# Nanobody mutations against a putative polygalacturonase inhibitor

The target was putative polygalacturonase inhibitor 1 from commelinids, possibly just one domain of it.

Target sequence: MTKIDLSWNELEFDMTRVVFPRRLTKLDLSHNRIRGRVSKSLMDLNQLKDLNLTYNQLCGEIPTGRAMVSHGAECYLHNKCLCGTPLPPCHKASRS

Starting nanobody (numbered sequentially, like the target, rather than by an antibody scheme): QVQLQESGGGLVQAGGSLRLSCAASGSLFSIDVLGWYRQAPGKEREFVAAIIGTVFAVYADSVKGRFTISRDNAKNTVYLQMNSLKPEDTAVYYCAVRLVSEPRVRYWGQGTQVTVSS

Predicted structure:
């Protein structure tokens, strides 16, 4: 399996420990209600070209590494409280 | 266009098991998303499980470890095996498909009632 598009499915689960197929070239989880932290298993997806995690409820520091930065900041936008490169650094709780 | 038909619902005692089936008519591809959702009286519809292909599945936290989604591509059918059922699992269960060709649209079945008595 090289492509997963689960976008627009009203999904609601904790992504933190989900393990993805290692041969993925596309992963689109956008427009759901997915929560938890961005799974560290994404760091192992060396063939991943398209990543979209936008419009979910993810929170916490994005795993550190070139694999996570190479997709750019745009794929992480519109979440609950994601931080860390390629997004702005994590800080103490932000004021609303 | 896809039409979906659920079956296998019913009344079961807490701790029991049921297996739901959803037969699809129309063209489906392995990359289309098949899922189960449920709605209890007075509540909003909630996600239960989804599968893409035959090997990648995700589950709502409340059912993980108890429910298993599976797909038979030859029969164009998705299943939900529900074990260790609890009264809070009581709901109308809906099968849904999201086609890769129409990512913003989901096709729904008519629903099947699952009632778990304590």

All structures and binding effects described here were computed, and none was tested experimentally.

## Step 1: Tyr59Asn

Tyr59Asn in the binder's CDR2 weakened predicted binding relative to the starting design, which remained the incumbent. The tyrosine had only grazed the target's Glu12 and Phe13, and asparagine kept a slight touch on Phe13. Such marginal contacts did little to explain the decline.

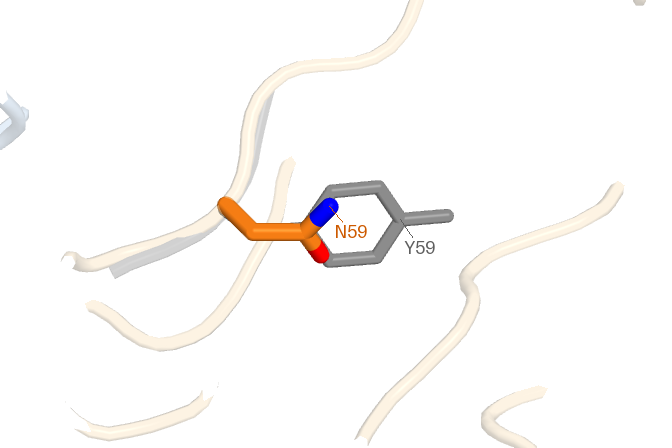
Tyr59Asn, with no target residue near enough to draw; close-ups show old side chains in gray, new ones in orange and target residues in blue. Each close-up shows one of several predicted models, with close polar atoms joined by dashes; the text counts only contacts that most of the models share.

## Step 2: Val55Gly/Pro103Ile

Val55Gly/Pro103Ile, in CDR2 and CDR3 respectively, favored binding in the model and gave a new incumbent. Glycine gave up valine's faint contact with the target's Met1. Isoleucine, like proline, brushed the target's Ser7 and Trp8, and also reached Asp5, while binder Tyr37 stopped packing against target Asn9. Both mutations allow more backbone freedom, which may have helped the loops settle, but neither could be credited alone.

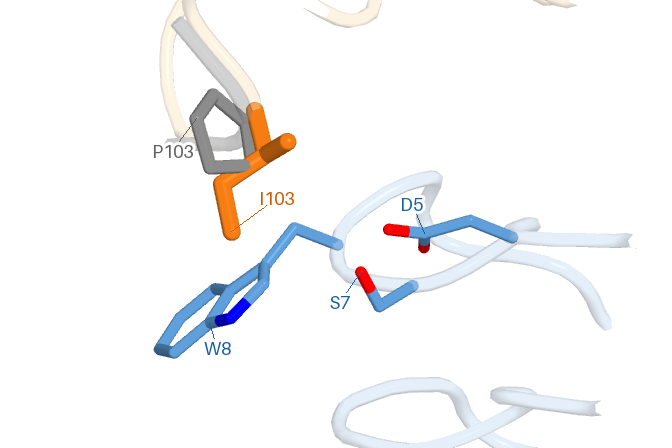
Pro103Ile beside the target's Asp5, Ser7 and Trp8.

## Step 3: Ile52Lys

For the CDR2 variant Ile52Lys, the computed verdict was a greatly impaired binder, and it was discarded. Isoleucine had rested on the target's nonpolar Met1, Ile4 and Leu6, whereas the variant could not be placed reliably. A positive charge was perhaps unwelcome on this patch, close to the target's own Lys3.

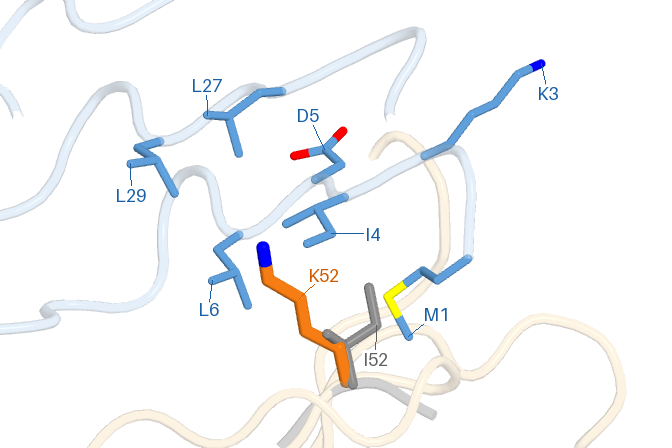
Ile52Lys overlaid on the incumbent's pose, near target residues including Met1, Lys3, Ile4 and Leu6.

## Step 4: Ile52Asn/Gly53Asn/Phe56Asn

Ile52Asn/Gly53Asn/Phe56Asn in CDR2 sharply weakened predicted binding and was dropped. In the incumbent, Phe56 covered the target's Met1, Ile4, Leu6, Phe20 and Pro21, with Ile52 sharing part of that surface and Gly53 skimming Met1. No dependable complex emerged for the variant. Small polar amides probably made poor cover for so hydrophobic a patch, though the blame could not be divided.

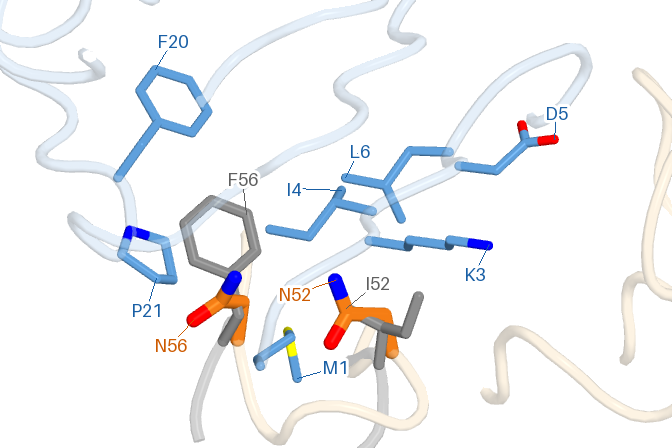
Phe56Asn and Ile52Asn overlaid on the incumbent's pose, near the target's Met1, Ile4, Leu6, Phe20 and Pro21.

## Step 5: Arg106Leu

Arg106Leu within CDR3 was predicted to favor binding, and the variant became the incumbent. Leucine preserved arginine's packing against the target's Asn9 and Glu10 but gave up its salt bridge to Glu10. Ion pairs can contribute little once the cost of shedding water is paid, so a less flexible, nonpolar side chain may have supplied the same packing more cheaply.

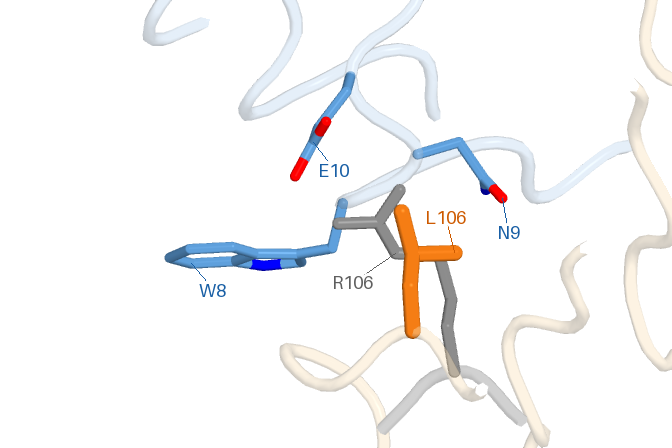
Arg106Leu beside the target's Trp8, Asn9 and Glu10.

## Step 6: Ile52Leu/Tyr59Lys/Arg98Asn

The modeled verdict on Ile52Leu/Tyr59Lys/Arg98Asn was a roughly equivalent binder, so the incumbent stayed. In CDR2, Leu52 contacted the target's Ile4 and Leu6, where isoleucine by now packed only on Leu6, and Lys59 grazed Phe13 as tyrosine had.

In CDR3, Arg98 had formed a salt bridge with the target's Asp5 and hydrogen bonds to the Asp5 backbone and to Ser7. Asparagine lost the Asp5 interactions but bonded to the backbone of Ser7 and Trp8 and still lay against Asn9. Gains and losses may have cancelled.

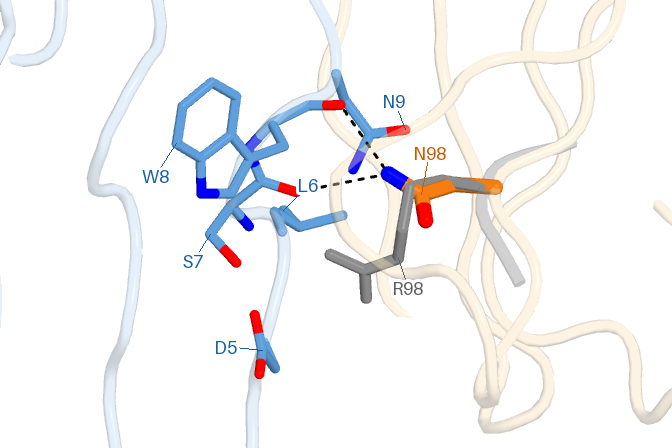
Arg98Asn beside the target stretch from Asp5 to Asn9.

## Step 7: Val33Ile/Ala50Glu/Ile52Phe

Val33Ile/Ala50Glu/Ile52Phe, spanning CDR1 and CDR2, greatly weakened predicted binding and was set aside. Val33 had sat against the target's Leu6 and Asn9, Ala50 just within reach of Leu11, and Ile52 against Leu6. The variant's placement was uncertain. Every mutation added bulk and one put a charge near Leu11, so crowding or charge burial were plausible causes.

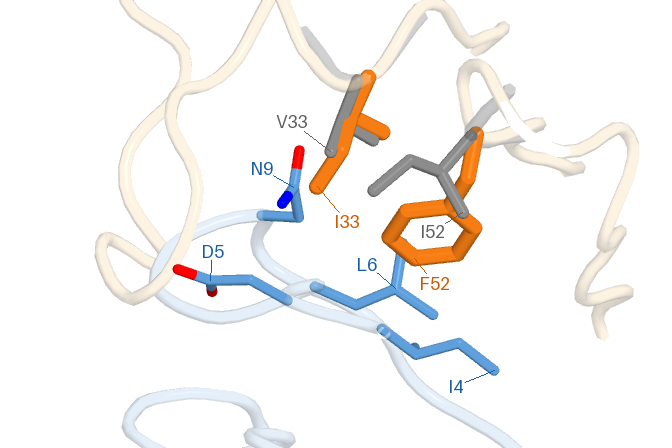
Ile52Phe and Val33Ile overlaid on the incumbent's pose, near the target's Ile4, Asp5, Leu6 and Asn9.

## Step 8: Val58Trp/Arg104Val

Val58Trp/Arg104Val strongly disfavored binding in the model and was not kept. Val58 in CDR2 had nestled among the target's Leu6, Leu11 and Phe13, and Arg104 in CDR3 had lain against Trp8. With no trustworthy arrangement for the variant, the cause stayed open: tryptophan may have overfilled a valine-sized space, or valine may have fallen short of Trp8.

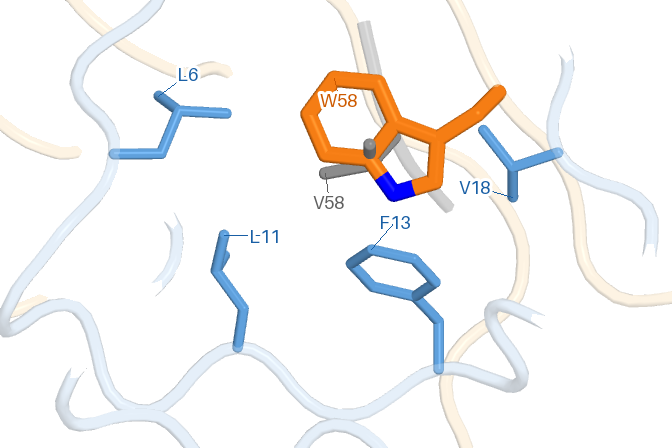
Val58Trp among the target's Leu6, Leu11, Phe13 and Val18.

## Step 9: Arg98Lys/Arg104Leu

For Arg98Lys/Arg104Leu in CDR3, the prediction was a much poorer binder, and the incumbent stood. Lys98 retained the salt bridge to the target's Asp5 and the hydrogen bonds to Ser7, but lost the Asp5 backbone bond and the packing on Asn9. Leu104 still met Trp8.

Elsewhere, binder Ile52 and Phe56 gained contact with target Ile4 and Val18 respectively, while binder Val33 parted from Asn9 and Leu106 from Glu10. The interface had apparently shifted. Whichever mutation was responsible, keeping the salt bridge had not been enough.

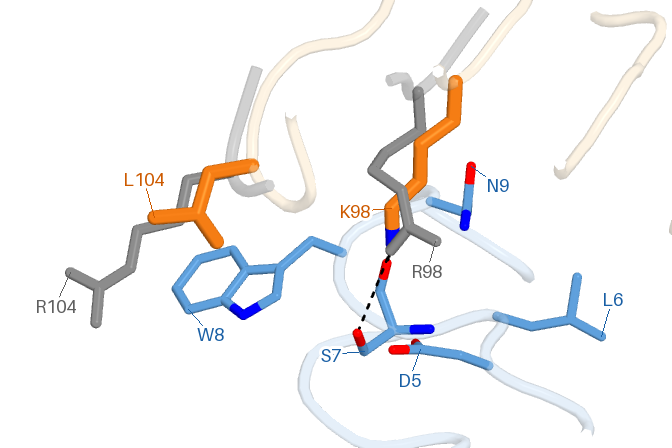
Arg98Lys and Arg104Leu along the target stretch from Asp5 to Asn9.

## Step 10: Tyr59Trp/Leu106Arg

Tyr59Trp/Leu106Arg lowered the binder's predicted affinity and was dropped. Trp59 merely brushed the target's Phe13, as tyrosine had, while Arg106 restored the salt bridge with Glu10 and kept the packing on Asn9 and Glu10. Undoing step 5 could account for the decline, leaving the tryptophan's own effect unknown.

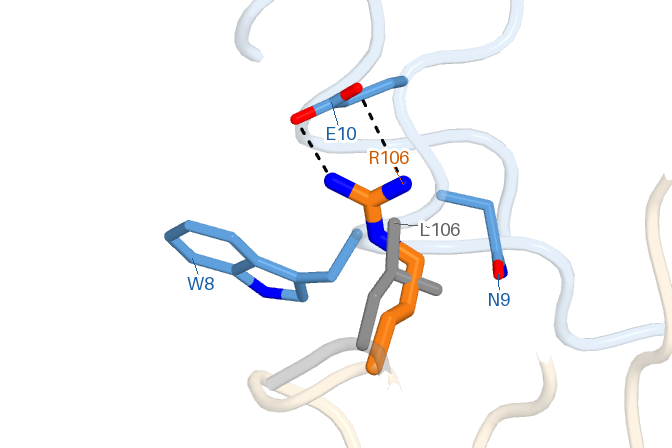
Leu106Arg beside the target's Trp8, Asn9 and Glu10.

## Step 11: Gly55Arg/Phe56Ile

Gly55Arg/Phe56Ile within CDR2 was computed to disfavor binding heavily, so the incumbent remained. Gly55 had lain at the fringe of the target's Met1, next to Phe56 on its broad hydrophobic patch. The variant found no convincing position. Isoleucine may have been too small to replace the ring, or arginine may have disturbed the loop.

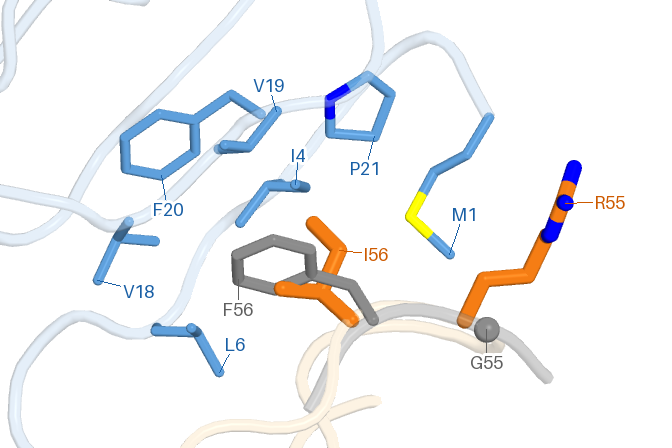
Phe56Ile and Gly55Arg overlaid on the incumbent's pose, near the target's Met1, Ile4, Leu6, Phe20 and Pro21.

## Step 12: Phe56Leu

The computed verdict on Phe56Leu was a severely impaired binder, and it was rejected. Leucine packed only against the target's Val18, abandoning Met1, Ile4, Leu6, Phe20 and Pro21. Farther away, binder Asp61 lost its hydrogen bond to the backbone of target Asp14, and binder Arg98 its packing on Asn9. This single mutation suggested that hydrophobicity alone was insufficient: the patch seemed to need the reach and flat face of the ring.

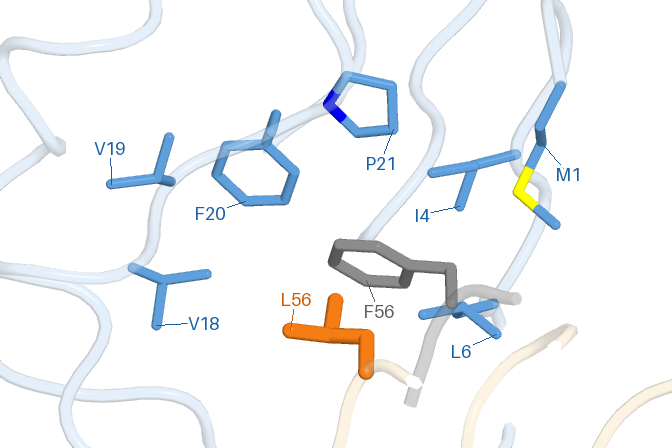
Phe56Leu near the target's Met1, Ile4, Leu6, Val18, Phe20 and Pro21.

## Step 13: Ala50Val/Phe56Pro

Ala50Val/Phe56Pro in CDR2 weakened predicted binding by a wide margin and was discarded. Valine enlarged a side chain that had just reached the target's Leu11, and proline removed the ring from the Ile4, Leu6 and Phe20 patch while constraining the backbone. The complex could not be modeled with confidence. Given step 12, losing the ring was a likely cause, though valine could have contributed.

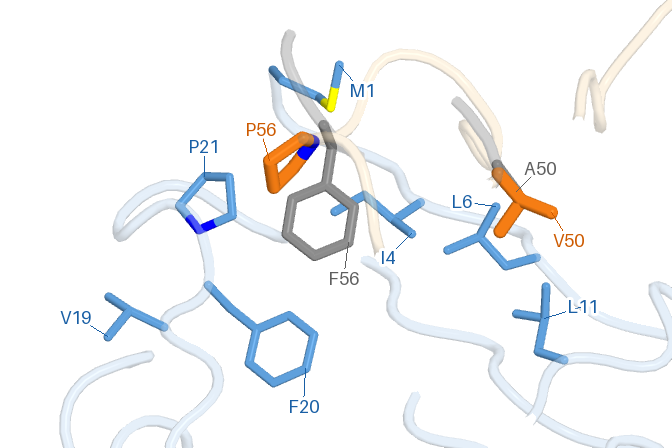
Phe56Pro and Ala50Val overlaid on the incumbent's pose, near the target's Ile4, Leu6, Leu11, Phe20 and Pro21.

## Step 14: Ile52Leu/Phe56Leu/Arg98Asn

Ile52Leu/Phe56Leu/Arg98Asn markedly disfavored modeled binding and was not retained. It altered the residues covering the target's Leu6 patch and bonding to Asp5 and Ser7, and yielded no reliable pose. Leu52 and Asn98 had been tolerated alongside Lys59 in step 6, whereas Leu56 had been damaging alone, so suspicion fell mainly on the missing phenylalanine.

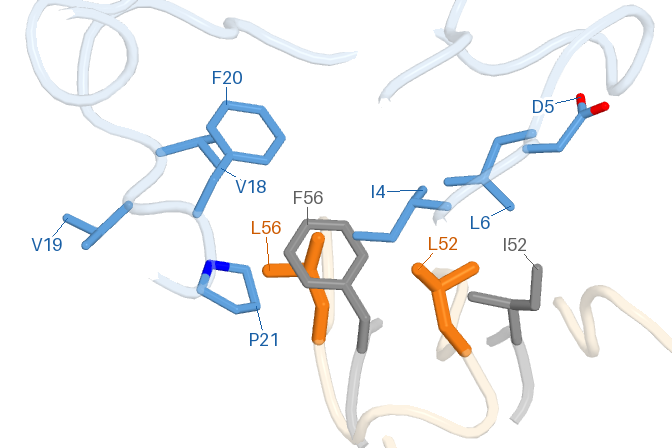
Phe56Leu and Ile52Leu near the target's Ile4, Leu6, Val18, Phe20 and Pro21.

## Step 15: Ile52Asp

For Ile52Asp, the predicted verdict was an impaired binder, and the incumbent held. Packing on the target's Leu6 gave way to glancing contacts from Lys3 through Leu6, and binder Phe56 lost touch with Met1. Aspartate probably offered too little hydrocarbon to cover Leu6. Still, the penalty was smaller than with lysine in step 3, hinting that this site tolerated negative charge better than positive.

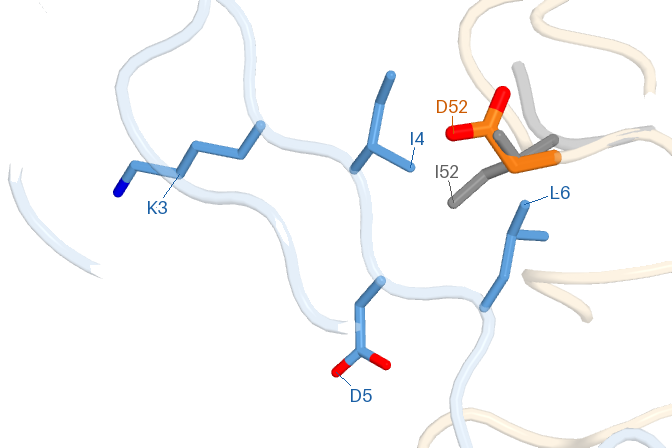
Ile52Asp beside the target's Lys3, Ile4, Asp5 and Leu6.

## Step 16: Arg98Leu

Arg98Leu in CDR3 drastically weakened predicted binding and was dropped. Arginine had tied together the target's Asp5, Ser7 and Asn9, and the variant had no well-defined placement. Unlike the asparagine of step 6, a leucine side chain cannot form hydrogen bonds, so it presumably left this polar stretch without a partner.

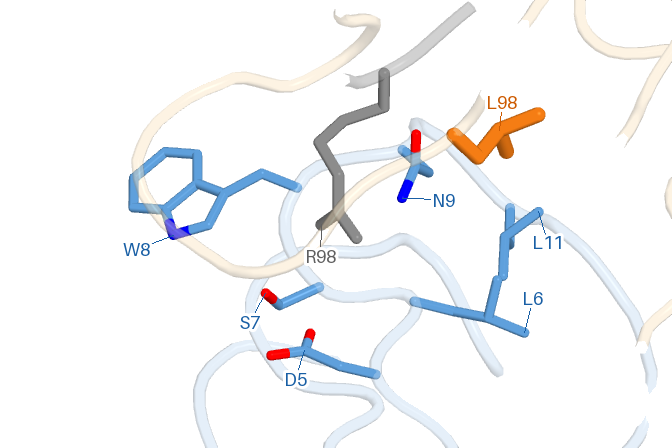
Arg98Leu near the target's Asp5, Ser7, Trp8 and Asn9.

## Step 17: Ile31Asp/Ile52Glu/Val105Lys

Ile31Asp/Ile52Glu/Val105Lys favored binding in the model and became the incumbent. Positions 31 in CDR1 and 105 in CDR3 made no lasting target contact before or after. Glu52 packed on the target's Ile4 as well as Leu6, while binder Arg98 gained contact with Trp8 and Phe56 lost Met1.

Glutamate's extra methylene may have allowed packing that aspartate could not achieve, although no salt bridge appeared. The other mutations might have acted through loop shape or overall charge, so the gain belonged to the set.

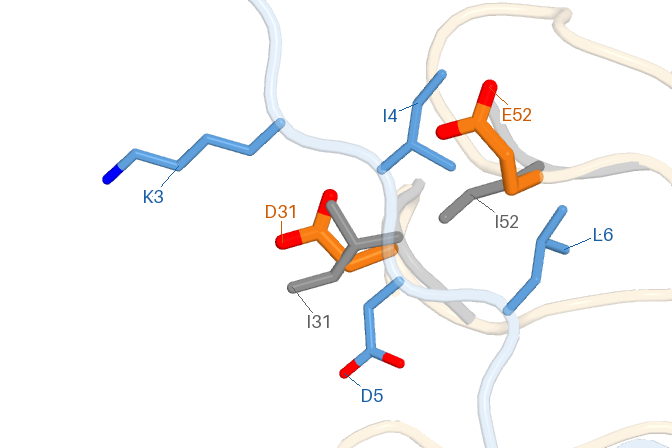
Ile52Glu and Ile31Asp, with the target's Lys3, Ile4, Asp5 and Leu6.

## Step 18: Val58Ile/Tyr59Gln

The computed verdict on Val58Ile/Tyr59Gln in CDR2 was an essentially equivalent binder, and the incumbent stayed. Ile58 kept contact with the target's Phe13 but exchanged Leu6 and Leu11 for Val18, while Gln59 skimmed Phe13 much as tyrosine had. One set of hydrophobic contacts seemed to have replaced another of similar value.

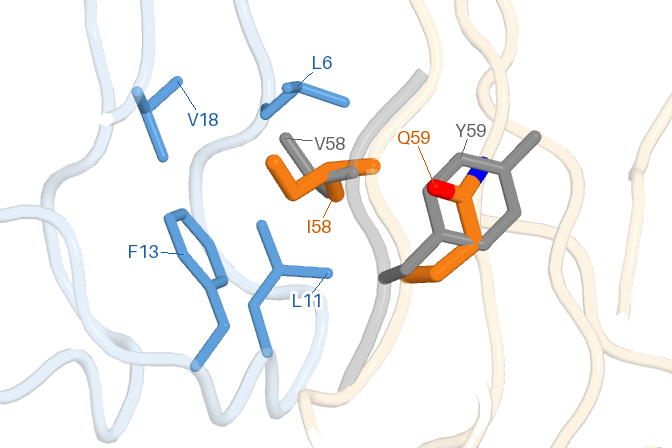
Val58Ile and Tyr59Gln near the target's Leu6, Leu11, Phe13 and Val18.

## The resulting design

The best design came from step 17 and carried Ile31Asp/Ile52Glu/Val55Gly/Pro103Ile/Val105Lys/Arg106Leu. It was predicted to bind far better than the starting nanobody, with a confidently modeled interface.

Final sequence: QVQLQESGGGLVQAGGSLRLSCAASGSLFSDDVLGWYRQAPGKEREFVAAIEGTGFAVYADSVKGRFTISRDNAKNTVYLQMNSLKPEDTAVYYCAVRLVSEIRKLYWGQGTQVTVSS

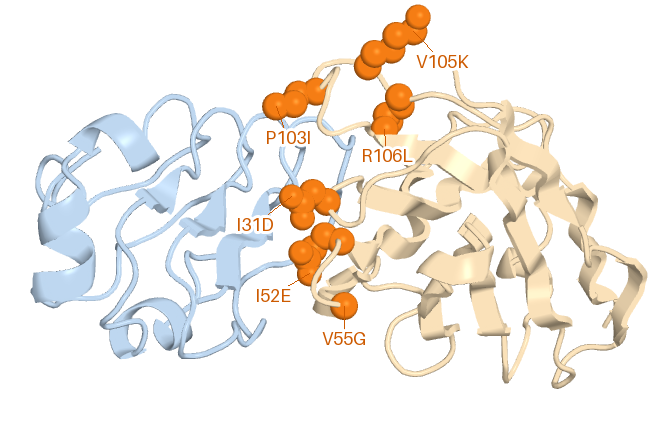
The whole final complex, with the target in pale blue, the binder in pale orange and side chains that differ from the start as orange spheres.

## What the predictions favored against this target

On the hydrophobic side of the site, the predictions favored phenylalanine at binder position 56, spanning the target's Ile4, Leu6, Phe20 and Pro21. Every variant lacking it fared far worse. Position 52 suited a side chain able to pack on Leu6: isoleucine or, in combination with other mutations, leucine or glutamate. Position 58 accepted valine or isoleucine against the target's Phe13.

On the polar side, they favored a hydrogen-bonding residue at binder position 98, facing the target's Asp5 to Asn9. Arginine was retained, and asparagine was tolerated in one combination. Binder Ile103 and Arg104 lay against target Trp8, and leucine outperformed arginine at position 106 beside Asn9 and Glu10.

The binder's framework also carried part of the modeled interface, though it was never mutated. Tyr37 bonded to the backbone of target Asn9, Phe47 covered Leu11 and Glu12, and Arg45 and Asp61 formed salt bridges with Glu10 and Arg35 respectively.

The predictions argued against losing the ring at binder position 56, and against lysine or aspartate at 52, asparagine at 59 and leucine at 98. They also suggested caution with added bulk at 33 and 50, a large ring at 52 or 58, and replacement of Arg104, although those mutations were only tried in combinations.